The target is the DNA mismatch repair protein MutT from Vibrionaceae.

Target sequence: MGPRISVRAVFYNQDHILLCKHQDERGFWYITPGGGVEHGETLEDTFHRELMEEIGLKATMGDVLCIRDLISDRSPTPYLPEHFHQIEIFVEGKTPNFINTASKLDPAQIGYEWVPLERLDNILFFPAELVEMFKNREFSTIYQGHKL

Starting nanobody, numbered sequentially along the chain: EVQLVESGGGLVQPGGSLRLSCAASGRTSRIDYLAWFRQAPGQEREFVAGIVVSNDGTLYADSVRGRFTNSRDNSKNTLYLQMNSLRAEDTAVYYCAAQLKLIFPLLRKPSGVDYWGQGTLVTVSS

Modelled complex:
């Protein structure tokens, strides 16, 4: 078994970042849109498929912004599977065009929203250990190693 | 268009063992995560155990850790739950669940499940 590979799209609009909102016993938590690479896909194929499936979004993929390892055995938590290994590739998203104009998810419904960058310190954002990079839009070092 | 069919439930004495099976059929290639949930009378469905399809990484609820083992067969179309050292509080209807898209941190709530099985009853009684 090999590690899982995932692509995450990072969209900025002025001082806001596009995040998907989820809920569990901890409350609300937020991640950039994206998902796992399927066999036979390039990263760009995954980018387009996941954005369309998850939030009905067409966009252009830009450059790789950063890469992290997510290795559960190095940072055990009840919220990650044992022996889980994922390589997560964050890419720039450009020129977002939402196809489903009839549905902008209500914040009270689990969905997605534009979140002010100044609020990233006050929400449960993942990857949590890289929050300052995303808040400051600073991606000078591509490979970040194992980060939660 | 994914179908999940559980089997293997039954009556067992405390301290006994039971093995549940879940046969998955249909468009299973898009499933990222398989799990077991259970529901006791008057309670909400609760997470029991999960397995990540891509690498067989496992997750267990604290109440079953060390007693239950989640696994898949060689065909990867059948999910198993080996339940050992059973207790009265394990009595519940057990549901197989599939999630098409793995989200991290992992969702352990029923709302994240895309497909449910019909359930199989496990009764632990002396």
């Amino acid at each position: 078994m090999g590690p899982r590979i995932s692509v995450r799209a990072v969209f900025y609009n002025q001082d806001h970042i596009l995040l998907c909102k989820h809920q569990d016993e901890r409350g609300f938590w937020y991640i950039t849109p994206g998902g796992g690479v399927e066999h036979g896909e390039t990263l760009e194929d995954t980018f387009h498929r996941e954005l369309m499936e998850e939030i009905g979004l067409k966009a252009t993929m830009g450059d790789v912004l950063c890469i992290r390892d997510l290795i559960s055995d190095r940072s055990p938590t009840p919220y990650l599977p044992e022996h889980f290994h994922q390589i997560e590739i964050f890419v720039e998203g450009k020129t977002p065009n939402f196809i489903n104009t009839a549905s902008k998810l209500d914040p009270a419904q689990i969905g997605y929203e534009w979140v002010p960058l100044e609020r990233l310190d006050n929400i449960l954002f993942f990857p949590a250990e890289l929050v300052e990079m995303f808040k400051n839009r600073e991606f000078s070092t591509i490979y970040q190693g194992h980060k939660l | 268009e994914v179908q999940l069919v559980e089997s293997g439930g039954g009556l067992v004495q405390p301290g006994g063992s039971l093995r549940l099976s879940c046969a998955a059929s249909g468009r299973t290639s898009r499933i990222d995560y398989l799990a077991w949930f259970r529901q006791a009378p008057g309670q909400e469905r609760e997470f029991v155990a999960g397995i990540v399809v891509s690498n067989d990484g496992t997750l267990y609820a604290d109440s079953v850790r060390g007693r239950f083992t989640n696994s898949r067969d060689n065909s990867k179309n059948t999910l198993y739950l080996q339940m050992n050292s059973l207790r009265a509080e394990d009595t519940a209807v057990y549901y197989c669940a599939a999630q098409l898209k793995l989200i991290f941190p992992l969702l352990r709530k029923p709302s994240g499940v895309d497909y449910w099985g019909q359930g199989t009853l496990v009764t632990v009684s002396s």

All structures and effects on binding reported here come from computation, not experiment.

The first mutant is G57A+P105L. In the starting binder, G57 of CDR2 only grazes target P81, E82 and H83, while P105 of CDR3 rests against target R26 and W29. Predicted affinity for this variant goes up, and it becomes the baseline. A57 now meets target F84, and L105 keeps the proline's partners while adding target Y79 and F126. Binder F104 also gains Y79, and binder L106 gains W29. Fuller coverage of these aromatic rings probably helps, although neither change is tested alone.

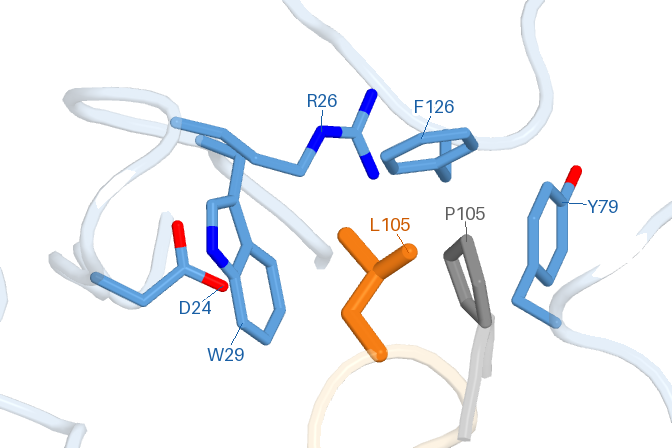
P105L beside target R26, W29, Y79 and F126, with the old binder laid onto the new pose; the old side chain is gray, the new one orange and the target's residues blue. Only one of the repeated predictions is pictured each time, with dashes for its possible hydrogen bonds; only those that persist from model to model count as bonds in the text.

In L59G+S111I, the binder's L59 (CDR2) starts out against target P81, and its S111 (CDR3) brushes target P107. Modelled affinity decreases relative to the baseline, which is retained. The mutant cannot be placed reliably, so its contacts are unknown. Glycine may leave P81 uncovered and loosen the strand, but I111 could also contribute.

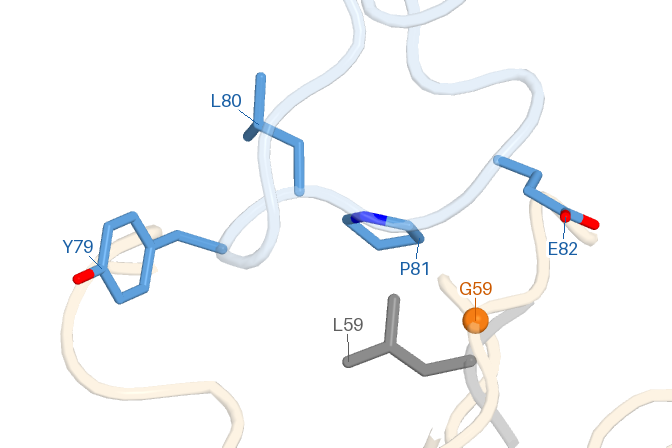
L59G near target Y79, L80, P81 and E82.

N55S+L106F alters binder N55 (CDR2), which hydrogen-bonds to the backbone of target H85, and binder L106, which touches target W29 and A108. Predicted binding drops sharply, and both changes are discarded. No dependable model of the complex emerges. Serine may be too short to reach H85, or phenylalanine too bulky beside W29.

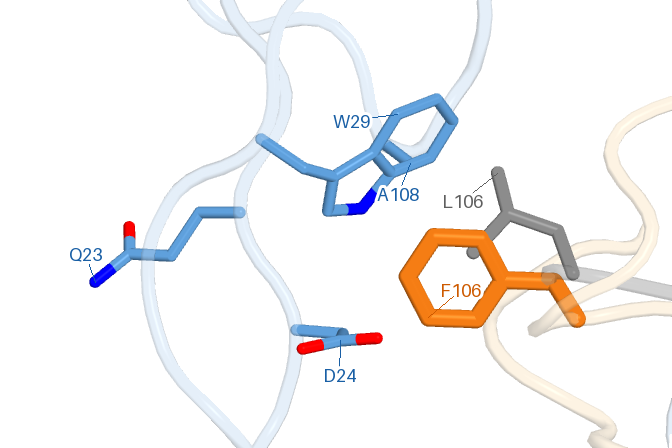
L106F near target Q23, D24, W29 and A108.

L59W+L102Q replaces two binder leucines: L59, on target P81, and L102 of CDR3, against target R4 and F84. The computed effect is to weaken binding greatly, so the baseline stands. The binding geometry becomes uncertain. Tryptophan could crowd P81, while glutamine puts a polar amide where a hydrophobic side chain covered F84.

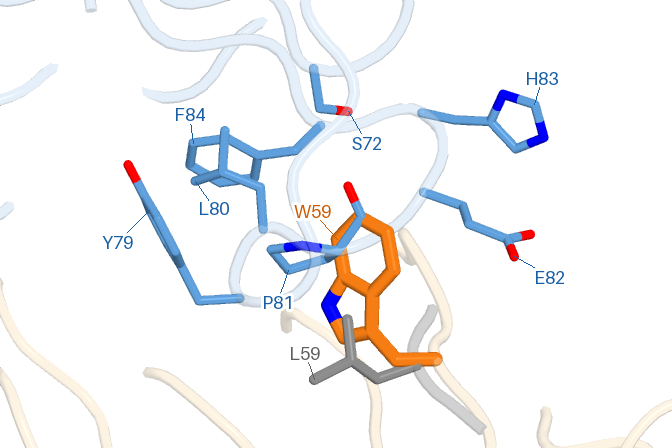
L59W near target L80, P81, E82 and F84, with the variant laid onto the earlier pose.

N55L+F104L changes binder N55, with its hydrogen bond to the target H85 backbone, and binder F104, which lies against target L70, Y79, L80, P81 and F84. Predicted affinity for the target improves, and this mutant becomes the baseline. L55 trades the hydrogen bond for contact with target G2, P3, R4 and F84. L104 retains Y79, L80 and F84 but gives up L70 and P81. Binder L105 gains a backbone hydrogen bond to target R26, although binder K109 now approaches that arginine's like charge. Extra nonpolar contact in CDR2, a better-seated CDR3, or both may explain the gain.

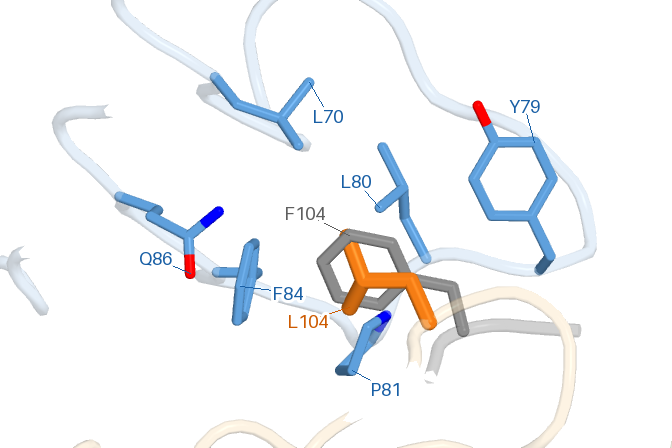
F104L among target L70, Y79, L80, P81 and F84.

L107Y+R108G affects adjacent CDR3 residues. Binder L107 touches target P81, and binder R108 donates a hydrogen bond to the backbone of target P78. With these changes, the binder likely ranks far below the baseline, and neither is kept. Its position on the target is unresolved. Glycine cannot make the arginine's side-chain bond and may loosen the loop, while tyrosine may fit poorly against P81.

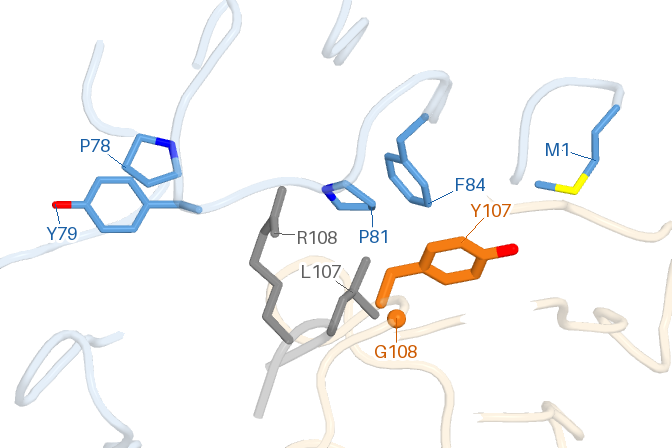
L107Y+R108G near target P78, Y79, P81 and F84.

L105Y is a single change at a binder residue that contacts target R26, W29, Y79 and F126 and forms a backbone hydrogen bond with R26. Predicted affinity goes down steeply, and leucine stays. Y105 keeps W29, Y79 and F126 and reaches target I31, but loses both interactions with R26. Binder I103 picks up target H22, binder L104 loses Y79, and binder K109 moves away from R26. The larger, hydroxyl-bearing ring seems to shift the loop, at a cost that the new contacts do not repay.

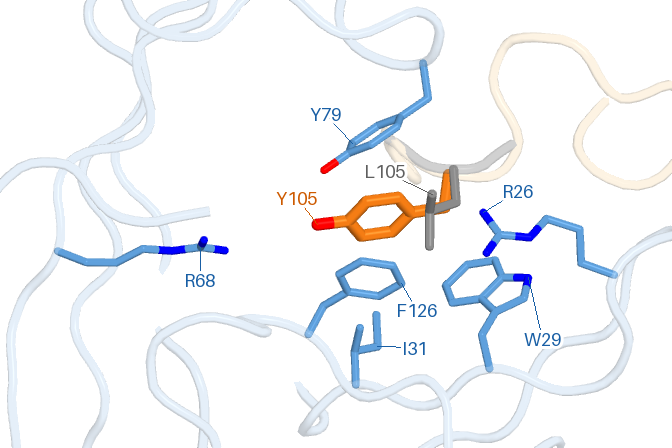
L105Y among target R26, W29, I31, Y79 and F126.

In A57I+K101Q, the binder's A57 sits against target F84. Its K101, in CDR3, forms salt bridges with target E50 and E54, lies against E50 and hydrogen-bonds to the backbone of target G34. Computed affinity decreases greatly relative to the baseline, which is unchanged. No trustworthy pose is found. Removing the positive charge from this acidic site is a plausible cause, though isoleucine may also be too large at position 57.

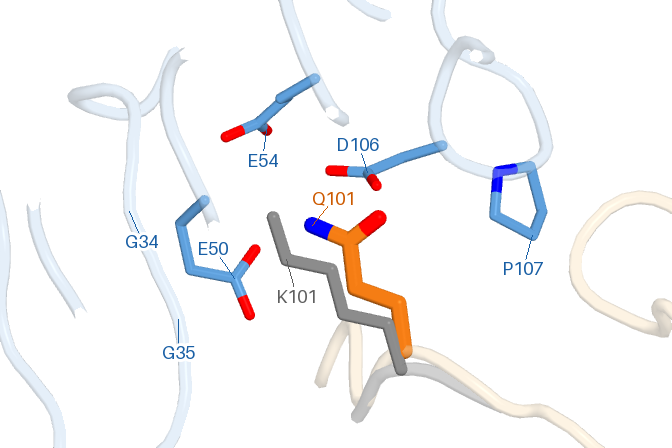
K101Q near target G34, G35, E50 and E54, with the variant laid onto the earlier pose.

I103A+S111R shortens binder I103, which leans on target W29, and enlarges binder S111, which makes only glancing contact with target A108. Predicted binding drops a long way, and the pair is set aside. The model does not settle on a clear arrangement. Alanine would cover less of the tryptophan, and arginine adds bulk and charge at the interface edge; their effects cannot be separated.

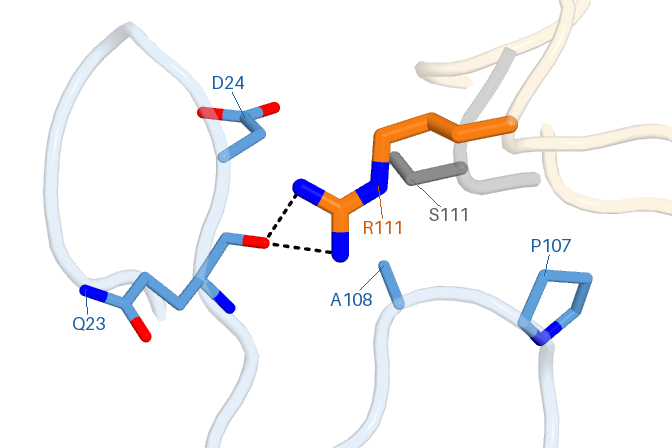
S111R near target Q23, D24, P107 and A108.

L105F returns to the binder leucine that lies among target R26, W29, Y79 and F126, with its backbone bond to R26. The change is expected to weaken binding, and leucine again stays. F105 still touches R26, Y79 and F126 but loses W29 and the hydrogen bond, while binder K109 no longer sits near R26. Both aromatic replacements thus forfeit that bond, suggesting that a branched aliphatic side chain seats the loop better. The heavier penalty for tyrosine may reflect its hydroxyl and its complete loss of R26.

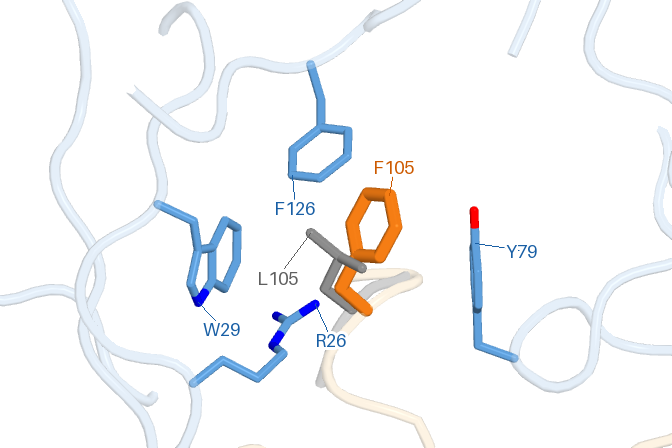
L105F among target R26, W29, Y79 and F126.

L107H+G112D changes binder L107, which rests on target P81, and binder G112, a CDR3 residue with no persistent target contact. Predicted affinity for the target is much reduced, and the baseline is kept. The complex is too uncertain for contacts to be assigned. Histidine, like tyrosine earlier, may be a poor substitute for leucine against proline, or the loop may need glycine's flexibility at position 112.

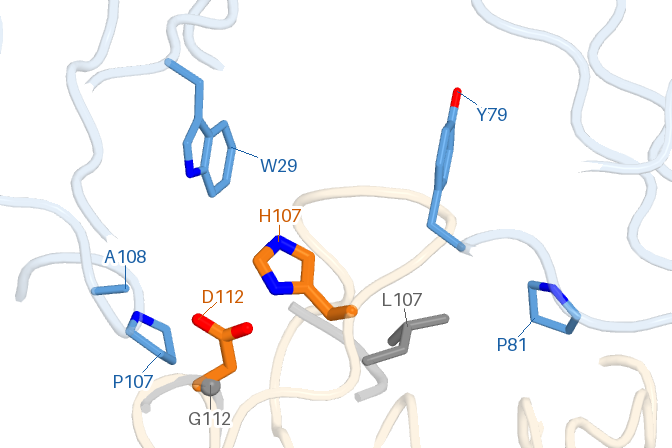
L107H+G112D near target Y79, P81, P107 and A108, with the variant laid onto the earlier pose.

S54M+L104R involves binder S54 of CDR2, which skims target M1, G2 and R4, and binder L104, which nestles against target Y79, L80 and F84. With these changes, the binder likely falls far below the baseline, so neither is carried forward. There is no reliable pose to inspect. Burying arginine's charge in a hydrophobic patch that accepts phenylalanine or leucine would be costly, although a contribution from M54 cannot be excluded.

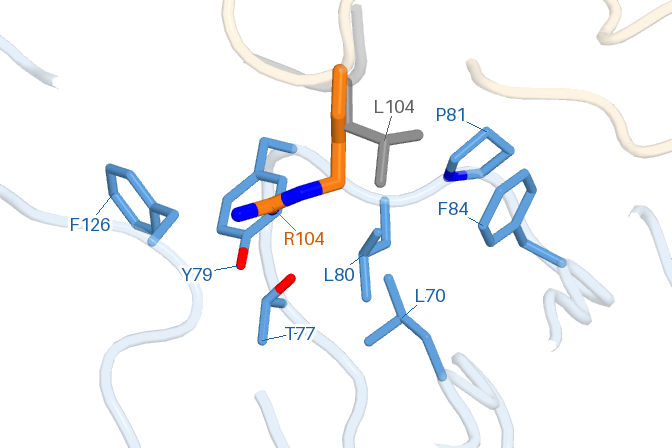
L104R near target L70, Y79, L80 and F84, with the variant laid onto the earlier pose.

I103H+D114L replaces binder I103, on target W29, and binder D114, a CDR3 residue that has no lasting contact with the target. Predicted affinity goes down greatly, and the baseline holds. H103 leaves W29 to touch target H22 and D106, hydrogen-bonding to the latter. L114 reaches target L105, and binder K101 lies closer against target E54. The added contacts do not explain the decline. Loss of hydrophobic cover on W29 might, as it would also fit I103A, but both mutants carry a second change.

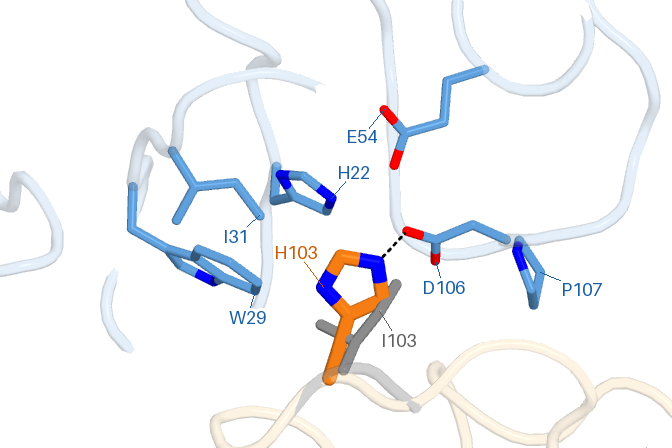
I103H among target H22, W29, I31 and D106.

K101N+L106Y changes the binder lysine that pairs with target E50 and E54 and bonds to the G34 backbone, together with the binder leucine beside target W29. Modelled affinity decreases sharply relative to the baseline, and both changes are dropped. The mutant has no well-defined placement. It echoes earlier losses involving a neutral amide at 101 and an aromatic ring at 106, so either could be responsible.

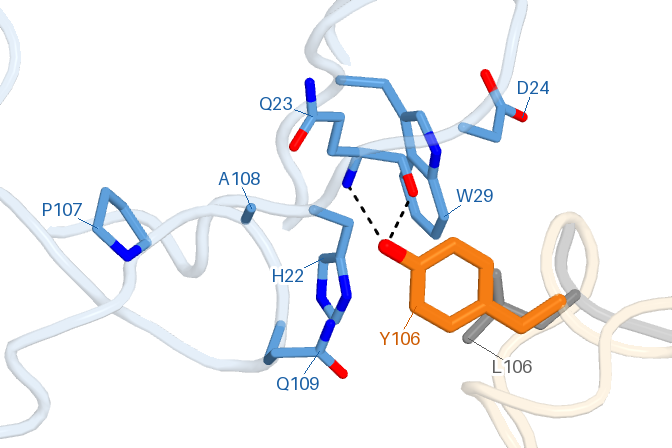
L106Y near target H22, D24, W29 and A108.

In L102Q+K109D, binder L102 starts against target R4 and F84, while binder K109 forms a salt bridge with target E25 near the like-charged R26. Predicted binding drops steeply, leaving the baseline in place. The pose is again indeterminate. Aspartate could favor R26 but would repel E25. L102Q has now appeared in two heavily penalized mutants, which suggests, without isolating the effect, that this position needs a nonpolar side chain.

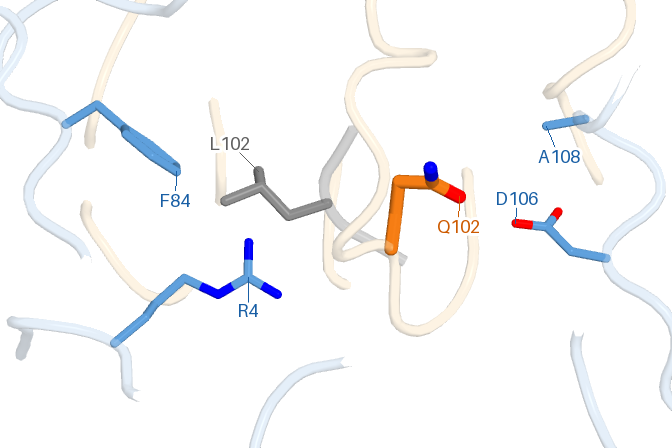
L102Q near target R4 and F84.

D32E lengthens by one methylene a CDR1 side chain that forms a salt bridge with target R4. The computed effect is to strengthen binding, and this mutant becomes the baseline. E32 makes the same salt bridge, so the contacts alone do not account for the gain. The longer side chain may reach the arginine with better geometry.

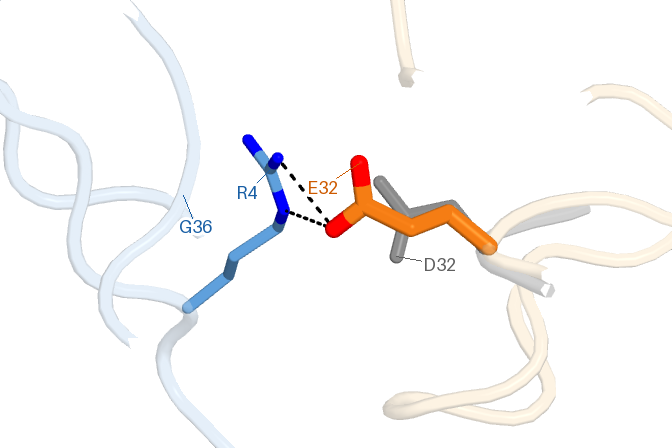
D32E beside target R4 and G36.

L102F+L104F enlarges binder L102, against target R4 and F84, and binder L104, against target Y79, L80 and F84. Predicted affinity for the target is greatly reduced, and both leucines are kept. No convincing arrangement of the complex results. Earlier baselines accommodated F104, so the difficulty may lie with F102, or with crowding of both rings around F84.

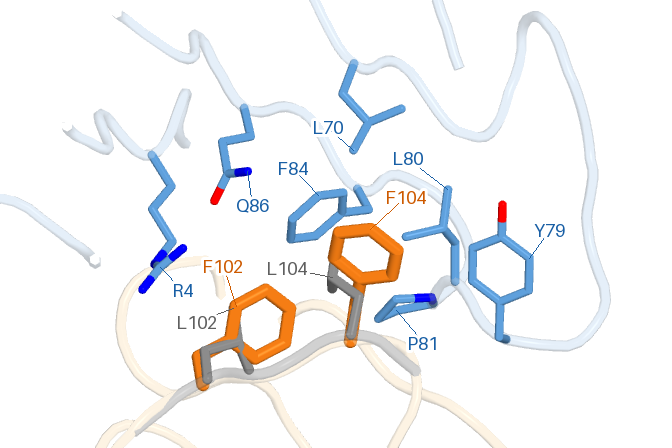
L102F+L104F near target R4, L70, Y79, L80 and F84.

The best design overall carries D32E+N55L+G57A+F104L+P105L. It is predicted to bind far better than the starting nanobody, and its modelled interface is moderately confident.

Final sequence: EVQLVESGGGLVQPGGSLRLSCAASGRTSRIEYLAWFRQAPGQEREFVAGIVVSLDATLYADSVRGRFTNSRDNSKNTLYLQMNSLRAEDTAVYYCAAQLKLILLLLRKPSGVDYWGQGTLVTVSS

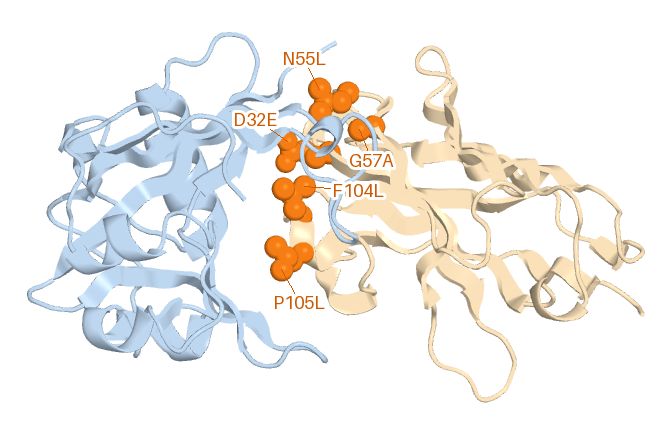
The whole final complex, with the target pale blue, the binder pale orange and the side chains that differ from the start as orange spheres.

For this target, the predictions favor a largely aliphatic binding surface supported by matched charges. In CDR3, binder L102 and L104 cover target F84 and its surroundings, I103 and L106 cover W29, L107 meets P81, and L105 fits among R26, W29, Y79 and F126 while making a backbone hydrogen bond to R26. CDR2 extends the nonpolar surface, with V52, L55, A57 and L59 gathered around target P81 and F84.

The favored polar arrangement places a lysine at binder position 101, facing target E50, E54 and the G34 backbone, and an acid at position 32, preferably glutamate, facing target R4. The model also retains salt bridges from binder R30, R65 and K109 to target E53, E82 and E25, respectively. Hydrogen bonds link the backbones of binder T58 and target E82, and binder R108 to the backbone of target P78. R30, T58 and R65 are never varied, so their importance is untested.

The predictions most directly disfavor phenylalanine or tyrosine at binder position 105. On the weaker evidence of paired changes, they also argue against aromatic rings at 102, 106 and 107, polar or charged side chains at 102 to 104, alanine at 103, glycine or tryptophan at 59, and removal of the basic side chains at 101, 108 and 109. Medium-sized hydrophobic side chains that fit the target's aromatic surface are generally favored over larger ones.